# Reshaping a minibinder against a peptidoglycan recognition protein

The target is a peptidoglycan recognition protein family protein from Enterobacterales.

Target sequence: MSELNQGKIEKINAIVLHRTNSSTKESALSSFKSGIGTHFLIDKNGDIYQTAGLSTYVYQIGFIQARCENDKACTSMDKKILNKINAQKHKSYSKIFEEIHEYEILKKYPIRYPYNGDAVGIEVVAKYHKNTKTWEASTNEQKKSVNKLVDILINIYELTNEDVYEHDKIGHKTAGEGKGLYITD

Starting minibinder: MSIKERFRKKRREVAERFEAAGSEDEFTSVVIKIIYDAVRTDPSSEEYKYYKELLNLIKEYLRKRRRR

Modelled complex:
């Protein structure tokens, strides 16, 4: 889908797993036409659709978190800069998230999380239920397709399982969006 | 045609598309087709063994394009 292509990827460092928050692939594909989506979409029956080329980046991840804070590995320079950004009481949360992201993307992977410019996105058709705060469970066909696709991508781009990320763990998304989609056992 | 002969033909096609491709995008259309076929193949089958070999060849071509 040409609407998703935002520019060239120089190197693929990572795979990021998403859920659509839609009940059908058609609804998800319609949303992708707005220019926000992933490289692959996996329907409830396990069918895989390529929605963007592998040499291009797409708007999928949004603002990334500071990896060093989550890993308890910030340098003194990281702490100085991140504390200064977070201390800005007059700015909105979205502006703070943006400033953290802009600082993080100056770092080399894997010191930072992957961002739109160096990741392949995989999106699984699943709906989020606000009333129970739960995601629709992956079908067996979806689980098989995710595992096969991720294992192939890991092999051809020389990644490891540590290069597979859950969108909600590295960005600012609904909890569990990427949880349980890729199972290494 | 035997499985071995079919995959020798596929390997030749991949090599030709790599040499002919003016950009990585042109080559990655072949990569995607092979990914789709491999995902639809039973991982325990003899046919999948040949897909794994083909994917390893693709990995080598992608390494060549990504080197600085």
């Amino acid at each position: 889908m040409s609407e998703l292509n935002q520019g060239k990827i120089e190197k693929i460092n990572a795979i990021v797993l998403h859920r659509t928050n839609s009940s059908t692939k058609e609804s998800a594909l319609s949303s992708f036409k707005s220019g926000i989506g992933t490289h692959f979409l996996i329907d409830k029956n396990g069918d895989i659709y390529q929605t963007a080329g592998l040499s291009t980046y797409v708007y999928q991840i949004g603002f990334i978190q500071a990896r060093c804070e989550n890993d308890k590995a910030c340098t003194s320079m990281d702490k100085k800069i991140l504390n200064k950004i977070n201390a800005q009481k007059h700015k909105s949360y979205s502006k703070i998230f943006e400033e953290i992201h802009e600082y993080e993307i100056l770092k080399k992977y894997p010191i930072r999380y992957p961002y739109n410019g160096d990741a392949v996105g995989i999106e699984v058709v699943a709906k989020y239920h606000k009333n129970t705060k739960t995601w629709e469970a992956s079908t067996n066909e979806q689980k098989k397709s995710v595992n096969k696709l991720v294992d192939i991508l890991i092999n051809i781009y020389e990644l490891t399982n540590e290069d597979v990320y859950e969108h909600d763990k590295i960005g600012h998304k609904t909890a569990g969006e990427g949880k349980g989609l890729y199972i290494t056992d | 045609m035997s499985i071995k002969e079919r995959f020798r033909k596929k390997r030749r096609e991949v090599a030709e598309r790599f040499e002919a491709a003016g950009s990585e995008d042109e080559f990655t259309s072949v990569v995607i087709k092979i990914i789709y076929d491999a995902v639809r193949t039973d991982p325990s089958s003899e046919e999948y063994k040949y897909y794994k070999e083909l994917l390893n060849l693709i990995k080598e071509y992608l390494r060549k394009r990504r080197r600085r």

Every structure and binding verdict here is a prediction drawn from a modeled interface, not a measurement.

## The binder's second helix

Problem: What does V31→I do in the binder's second helix?

Solution: The design is predicted to bind far better, and it becomes the parent sequence. Valine only grazes target L54 and I156, while isoleucine, one carbon larger, also brushes target Y157. Elsewhere, binder K59 gains packing against target N155, and binder E24 eases away from target S55. Better filling of a hydrophobic gap is plausible, though such light contacts hardly explain so large a gain.

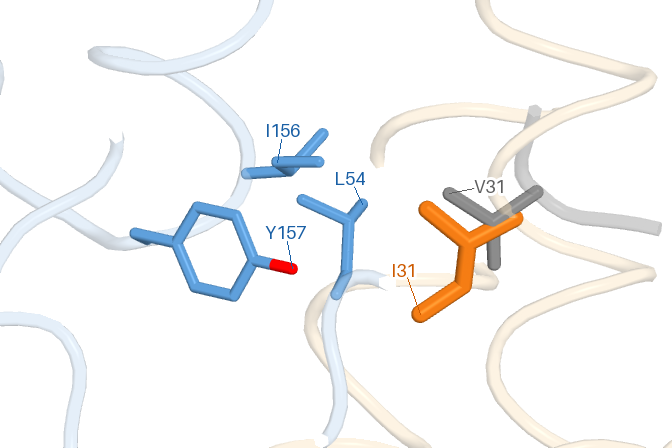
V31→I beside target L54, I156 and Y157, with the old side chain in gray, the new one in orange and target residues in blue. Here and below, any dashes link polar atoms that lie close in one sampled model; the description keeps to bonds found in a majority of the models.

Problem: How does Y36→W, farther along the same helix, fare?

Solution: The calculation disfavors it. Tyrosine rests against I48 on a target strand and hydrogen-bonds to the backbone of target Q50. Tryptophan keeps only the I48 contact, which suggests that its larger ring offers nothing in exchange for the lost bond.

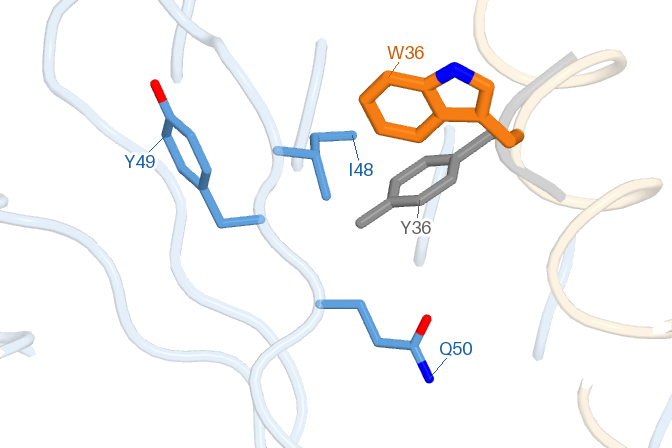
Y36→W with target I48, Y49 and Q50.

Problem: What happens when T28→R in the second helix is paired with I58→L in the third?

Solution: Predicted binding is far worse. In the parent sequence, T28 lies against target loop residues L54 and S55, and I58 meets target I156. The mutant cannot be placed reliably on the target, so its contacts are unknown and neither mutation can be singled out.

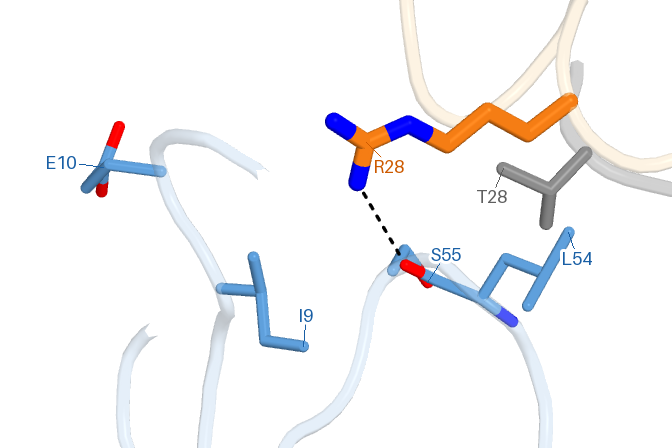
T28→R with target I9, E10, L54 and S55.

Problem: What comes of combining E24→P and I31→L, both in the second helix?

Solution: This pair is strongly disfavored by the calculation. Binder E24 only skims target S55, and I31 lightly touches target L54, I156 and Y157. After the change, no dependable binding arrangement emerges. Proline may disturb the helix, or leucine's different branching may fit poorly, but the trial cannot separate these ideas.

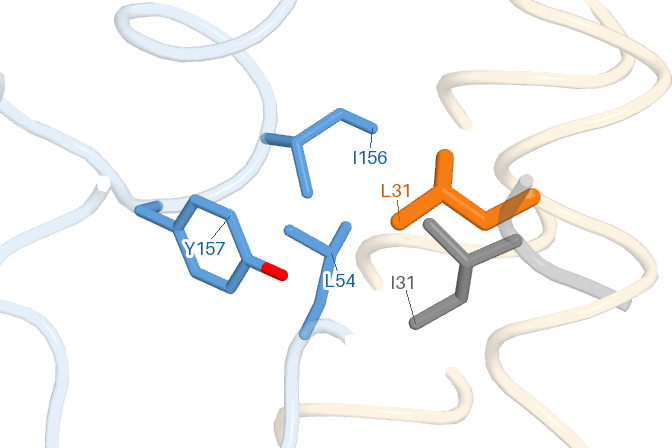
I31→L with target L54, I156 and Y157.

## The target's helix and neighboring strands

Problem: How does the binder's third helix respond to L62→K?

Solution: The mutant is predicted to bind far worse. L62 nestles against I156 and Y157 on the target helix, whereas the lysine version has no trustworthy docked structure. A likely reason is the cost of pressing a charged group against a largely nonpolar patch.

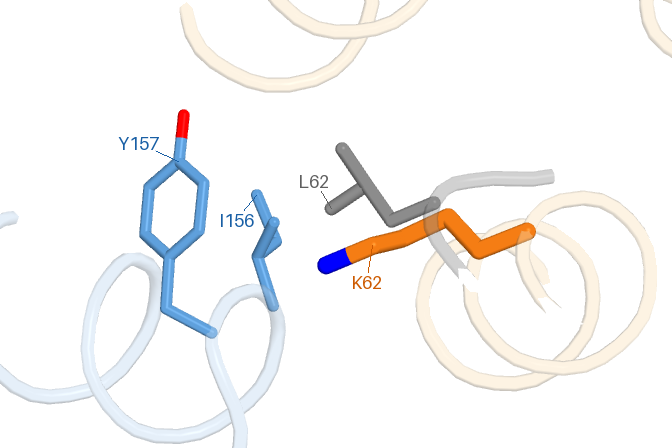
L62→K with target I156 and Y157.

Problem: What do T28→N and Y36→M do together in the second helix?

Solution: The calculation favors them, and both join the parent sequence. Asparagine preserves threonine's contacts with target L54 and S55. Methionine gives up tyrosine's hydrogen bond to the target Q50 backbone but reaches target F40 as well as I48. Binder V39 also shifts its packing from target K148 to L149. A flexible, nonpolar side chain may suit these strands, although neither mutation is tested alone.

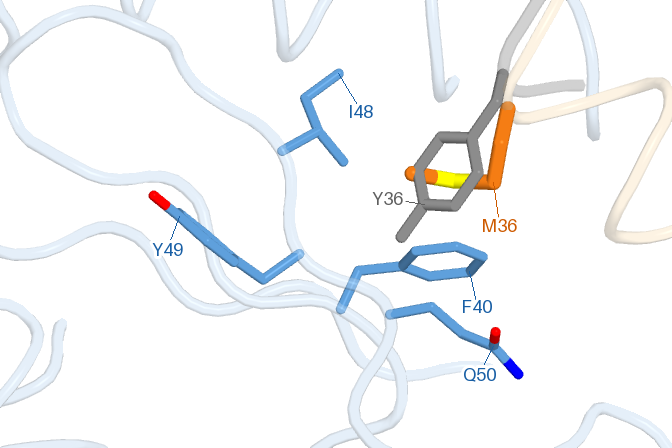
Y36→M with target F40, I48, Y49 and Q50.

Problem: What follows from R17→K in the first helix, plus I32→E and I35→V in the second?

Solution: The design is predicted to bind better, so all three are carried forward. Position 17 makes no lasting target contact with either side chain. Glutamate at 32 loses isoleucine's contact with target F40 but sits against Q50, G53 and L54, hydrogen-bonding to Q50 and the L54 backbone.

The smaller V35 keeps target I152 and releases I156, while binder V39 picks up I152. The new hydrogen bonds are an appealing explanation, since exposed loop backbone welcomes polar partners, but the credit belongs to the set.

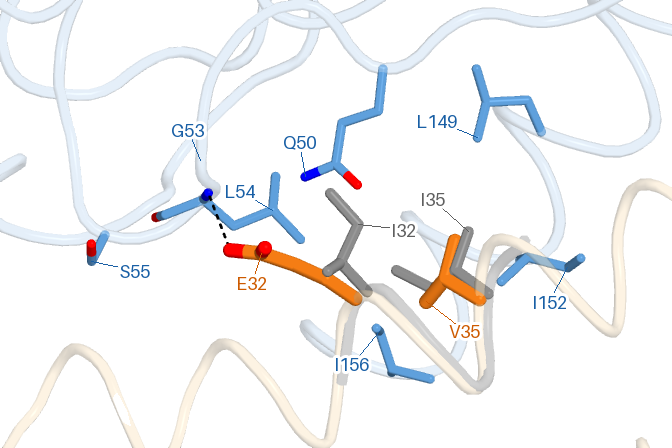
I32→E and I35→V with target Q50, G53, L54, I152 and I156.

Problem: What is the effect of R40→F at the end of the binder's second helix?

Solution: Predicted binding gets worse. Arginine donates a hydrogen bond to the backbone of target I48, which a phenylalanine side chain cannot do, and the ring makes only glancing contact with target I48 and K148. Binder M36 also loses its packing with target Q50, as does binder V39 with target I152. The site seems to prefer a hydrogen-bond donor.

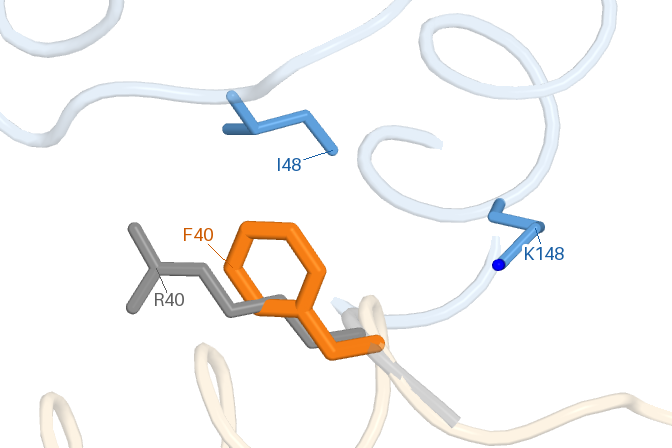
Binder R40→F with target I48 and K148.

## The binder's loop and its flanking helices

Problem: How does the design fare with P43→L in the loop and L55→G and K59→N in the third helix?

Solution: It is heavily disfavored by the calculation. Proline's packing against target K148 fades to a faint touch, and glycine gives up leucine's hold on target I152 and I156. N59 still meets target E158 and bonds to the N155 backbone, but loses lysine's packing against N155. Farther away, the hydrogen bonds from binder D25 to target S55 and from binder E32 to target Q50 disappear. New contacts from binder A38 to target K148 and I152 apparently cannot compensate.

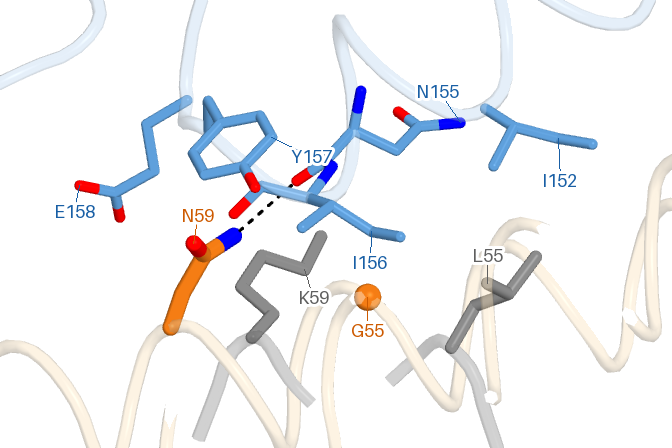
K59→N and L55→G with target I152, N155, I156 and E158.

Problem: Where do E32→Q, V39→A and L55→Q, spread over the second and third helices, leave the design?

Solution: Predicted binding is about the same, and the parent sequence stays. Q32 retains glutamate's packing and its bond to the target L54 backbone, but not the bond to Q50. A39 keeps its backbone bond to target K148 while losing valine's packing with I48, L149 and I152.

Meanwhile, Q55 covers target I152 and I156 as leucine does and adds a hydrogen bond to N155. Binder M36 gains target Y49, and binder A38 gains target I152. Gains and losses may simply cancel.

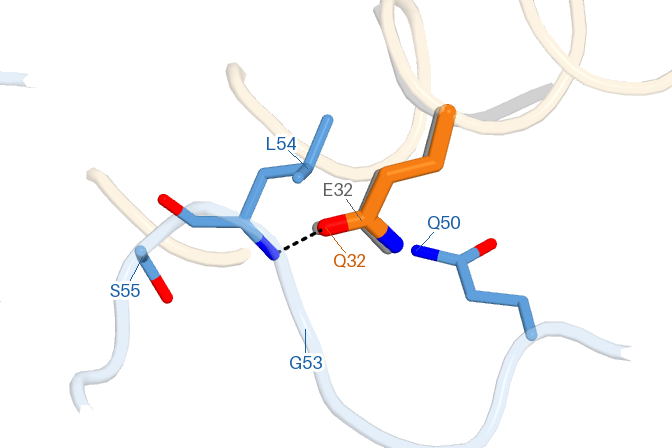
E32→Q with target Q50, G53, L54 and S55.

Problem: What about T41→A in the loop, together with R63→K in the third helix?

Solution: The pair is predicted to bind far worse. Position 41 bonds to target K148 through its backbone, and alanine preserves that link. K63 still touches target E158 but lacks arginine's salt bridge. That loss is the likelier cause, though it is not isolated: lysine carries the same charge without the broad, forked tip that pairs so well with a carboxylate.

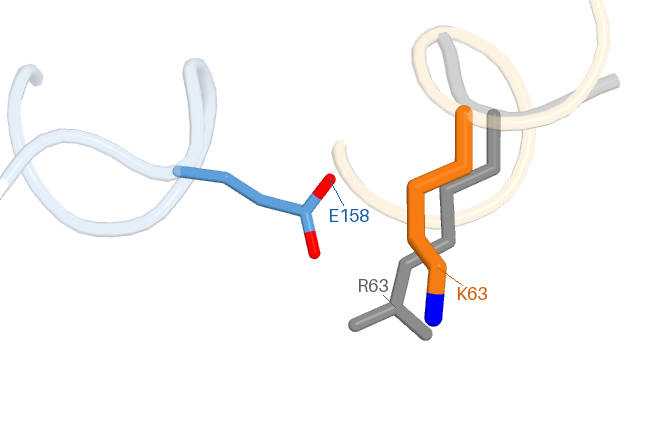
R63→K with target E158.

Problem: What happens with E32→S and V39→Y in the second helix?

Solution: The calculation disfavors them by a wide margin. Serine still bonds to target Q50 but loses glutamate's packing and its bond to the target L54 backbone. Tyrosine adds hydrogen bonds to target S145 and the G46 backbone, yet leaves L149 and I152. Binder M36 also loses target Q50, and binder R40 its bond to target I48. The new bonds seem a poor trade for the original fit.

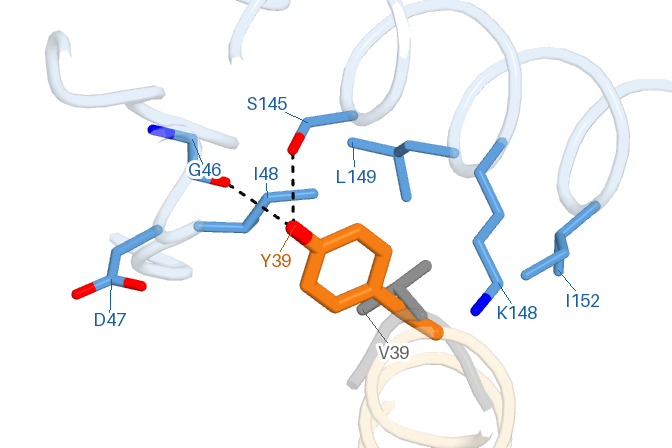
V39→Y with target G46, I48, S145, K148, L149 and I152.

Problem: What does L55→G do by itself in the third helix?

Solution: It is predicted to bind worse. Leucine covers target I152 and I156, while glycine scarcely reaches N155 and I156, although binder I31 now settles against I156. Lost nonpolar contact and glycine's tendency to loosen helices could both contribute. The drop is smaller than when P43→L and K59→N accompany it.

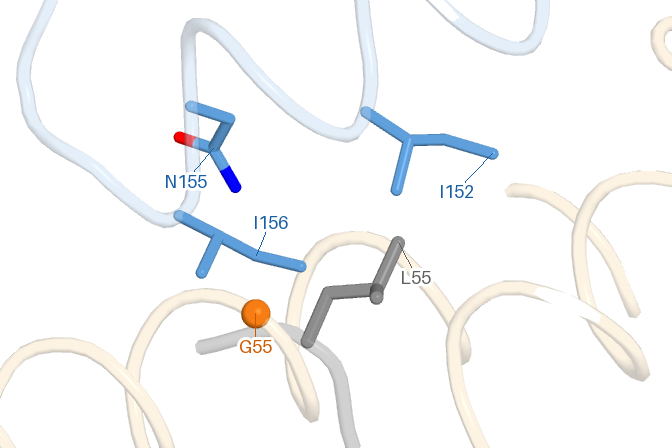
L55→G with target I152, N155 and I156.

## The target loops around L54 and E158

Problem: How does E32→K, a charge reversal in the second helix, turn out?

Solution: It is strongly disfavored by the calculation. Lysine leans on target Q50 but loses both of glutamate's hydrogen bonds, along with the packing against target G53 and L54. Isoleucine, glutamate and glutamine all reach L54, whereas serine and lysine do not, so engaging this loop may matter more than carrying a negative charge.

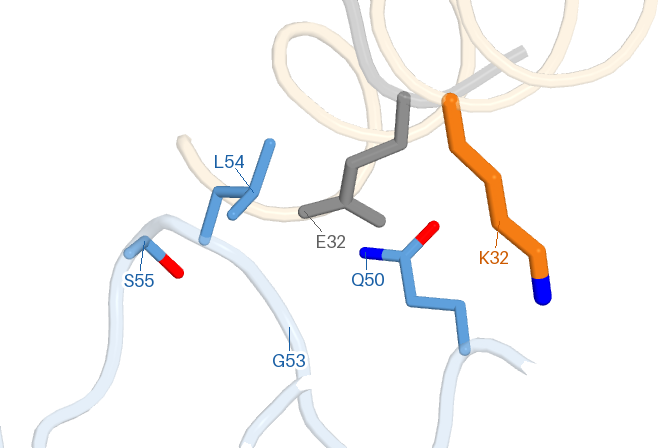
E32→K with target Q50, G53, L54 and S55.

Problem: What is the result of E24→D near the start of the second helix?

Solution: The prediction is essentially unchanged, and E24 is retained. Both acids make only marginal contact with target K8 and S55, so shortening the side chain probably alters little at this edge of the interface.

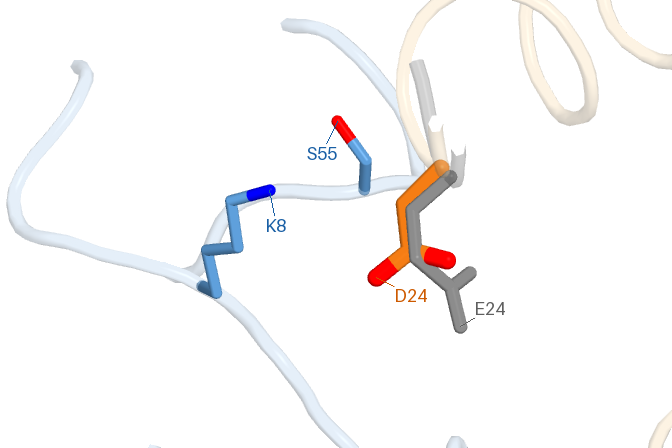
E24→D with target K8 and S55.

Problem: What comes of N28→L in the second helix with L62→E and R66→K in the third?

Solution: Predicted binding falls sharply. In the parent sequence, N28 rests on target S55, L62 lies against target I156 and Y157, and R66 forms a salt bridge with target E158. The mutant's placement is too uncertain to read contacts from. A charge at 62 is suspect, given L62→K, but the other mutations may share the blame.

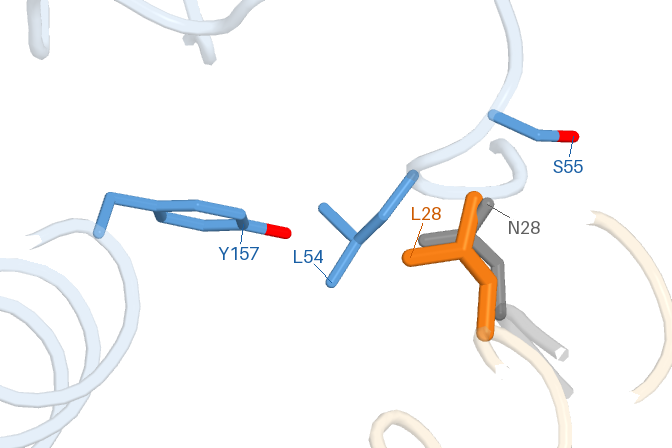
N28→L with target L54, S55 and Y157.

Problem: How does K59→N fare alone in the third helix?

Solution: The design is predicted to bind far worse. Lysine hydrogen-bonds to target N155 and lies along both N155 and E158. Asparagine keeps the E158 packing and bonds to E158 and the target I156 backbone, but lets go of N155. Lysine's reach, and its positive charge beside an acidic residue, may be worth more than the replacement bonds.

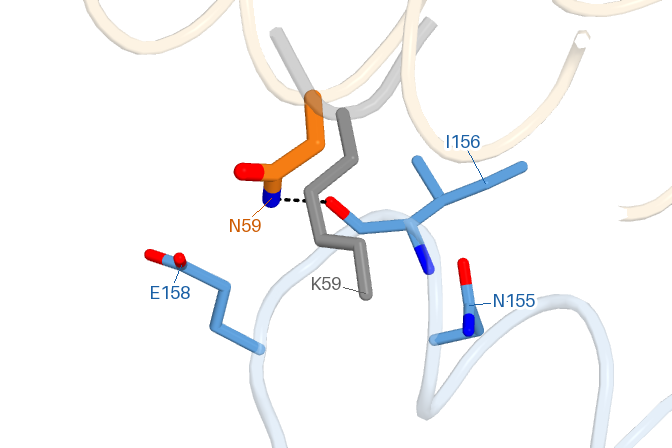
K59→N with target N155, I156 and E158.

## The whole interface

The best design overall comes from the trial combining R17→K, I32→E and I35→V, and it also inherits V31→I, T28→N and Y36→M. It is predicted to bind far better than the starting minibinder, with a confidently modeled interface.

Final sequence: MSIKERFRKKRREVAEKFEAAGSEDEFNSVIEKIVMDAVRTDPSSEEYKYYKELLNLIKEYLRKRRRR

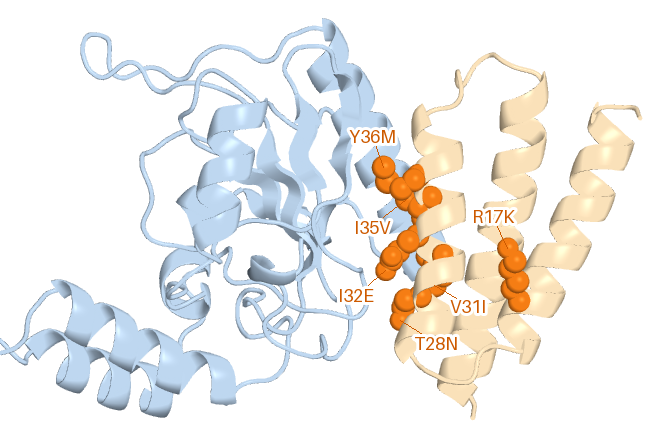
The final complex, with the target in pale blue, the binder in pale orange and side chains that differ from the start as orange spheres.

On the binder's second helix, the predictions favor isoleucine at 31 and a side chain at 32, such as glutamate or perhaps glutamine, that can hydrogen-bond to the target L54 backbone. Binder D25 and N28 meet target S55, while the modestly sized nonpolar residues V35, M36 and V39 cover target F40, I48, L149 and I152. Binder R40 supplies a hydrogen bond to the target I48 backbone.

On the third helix, the predictions favor leucines at 55 and 62 against target I152, I156 and Y157, together with long, positive side chains (K59, R63 and R66) around target N155 and E158.

The single mutations argue against lysine at binder positions 32 or 62, tryptophan at 36, phenylalanine at 40, glycine at 55 and asparagine at 59. Tyrosine at 39 and lysine at 63 also look risky, though each is disfavored only as part of a pair.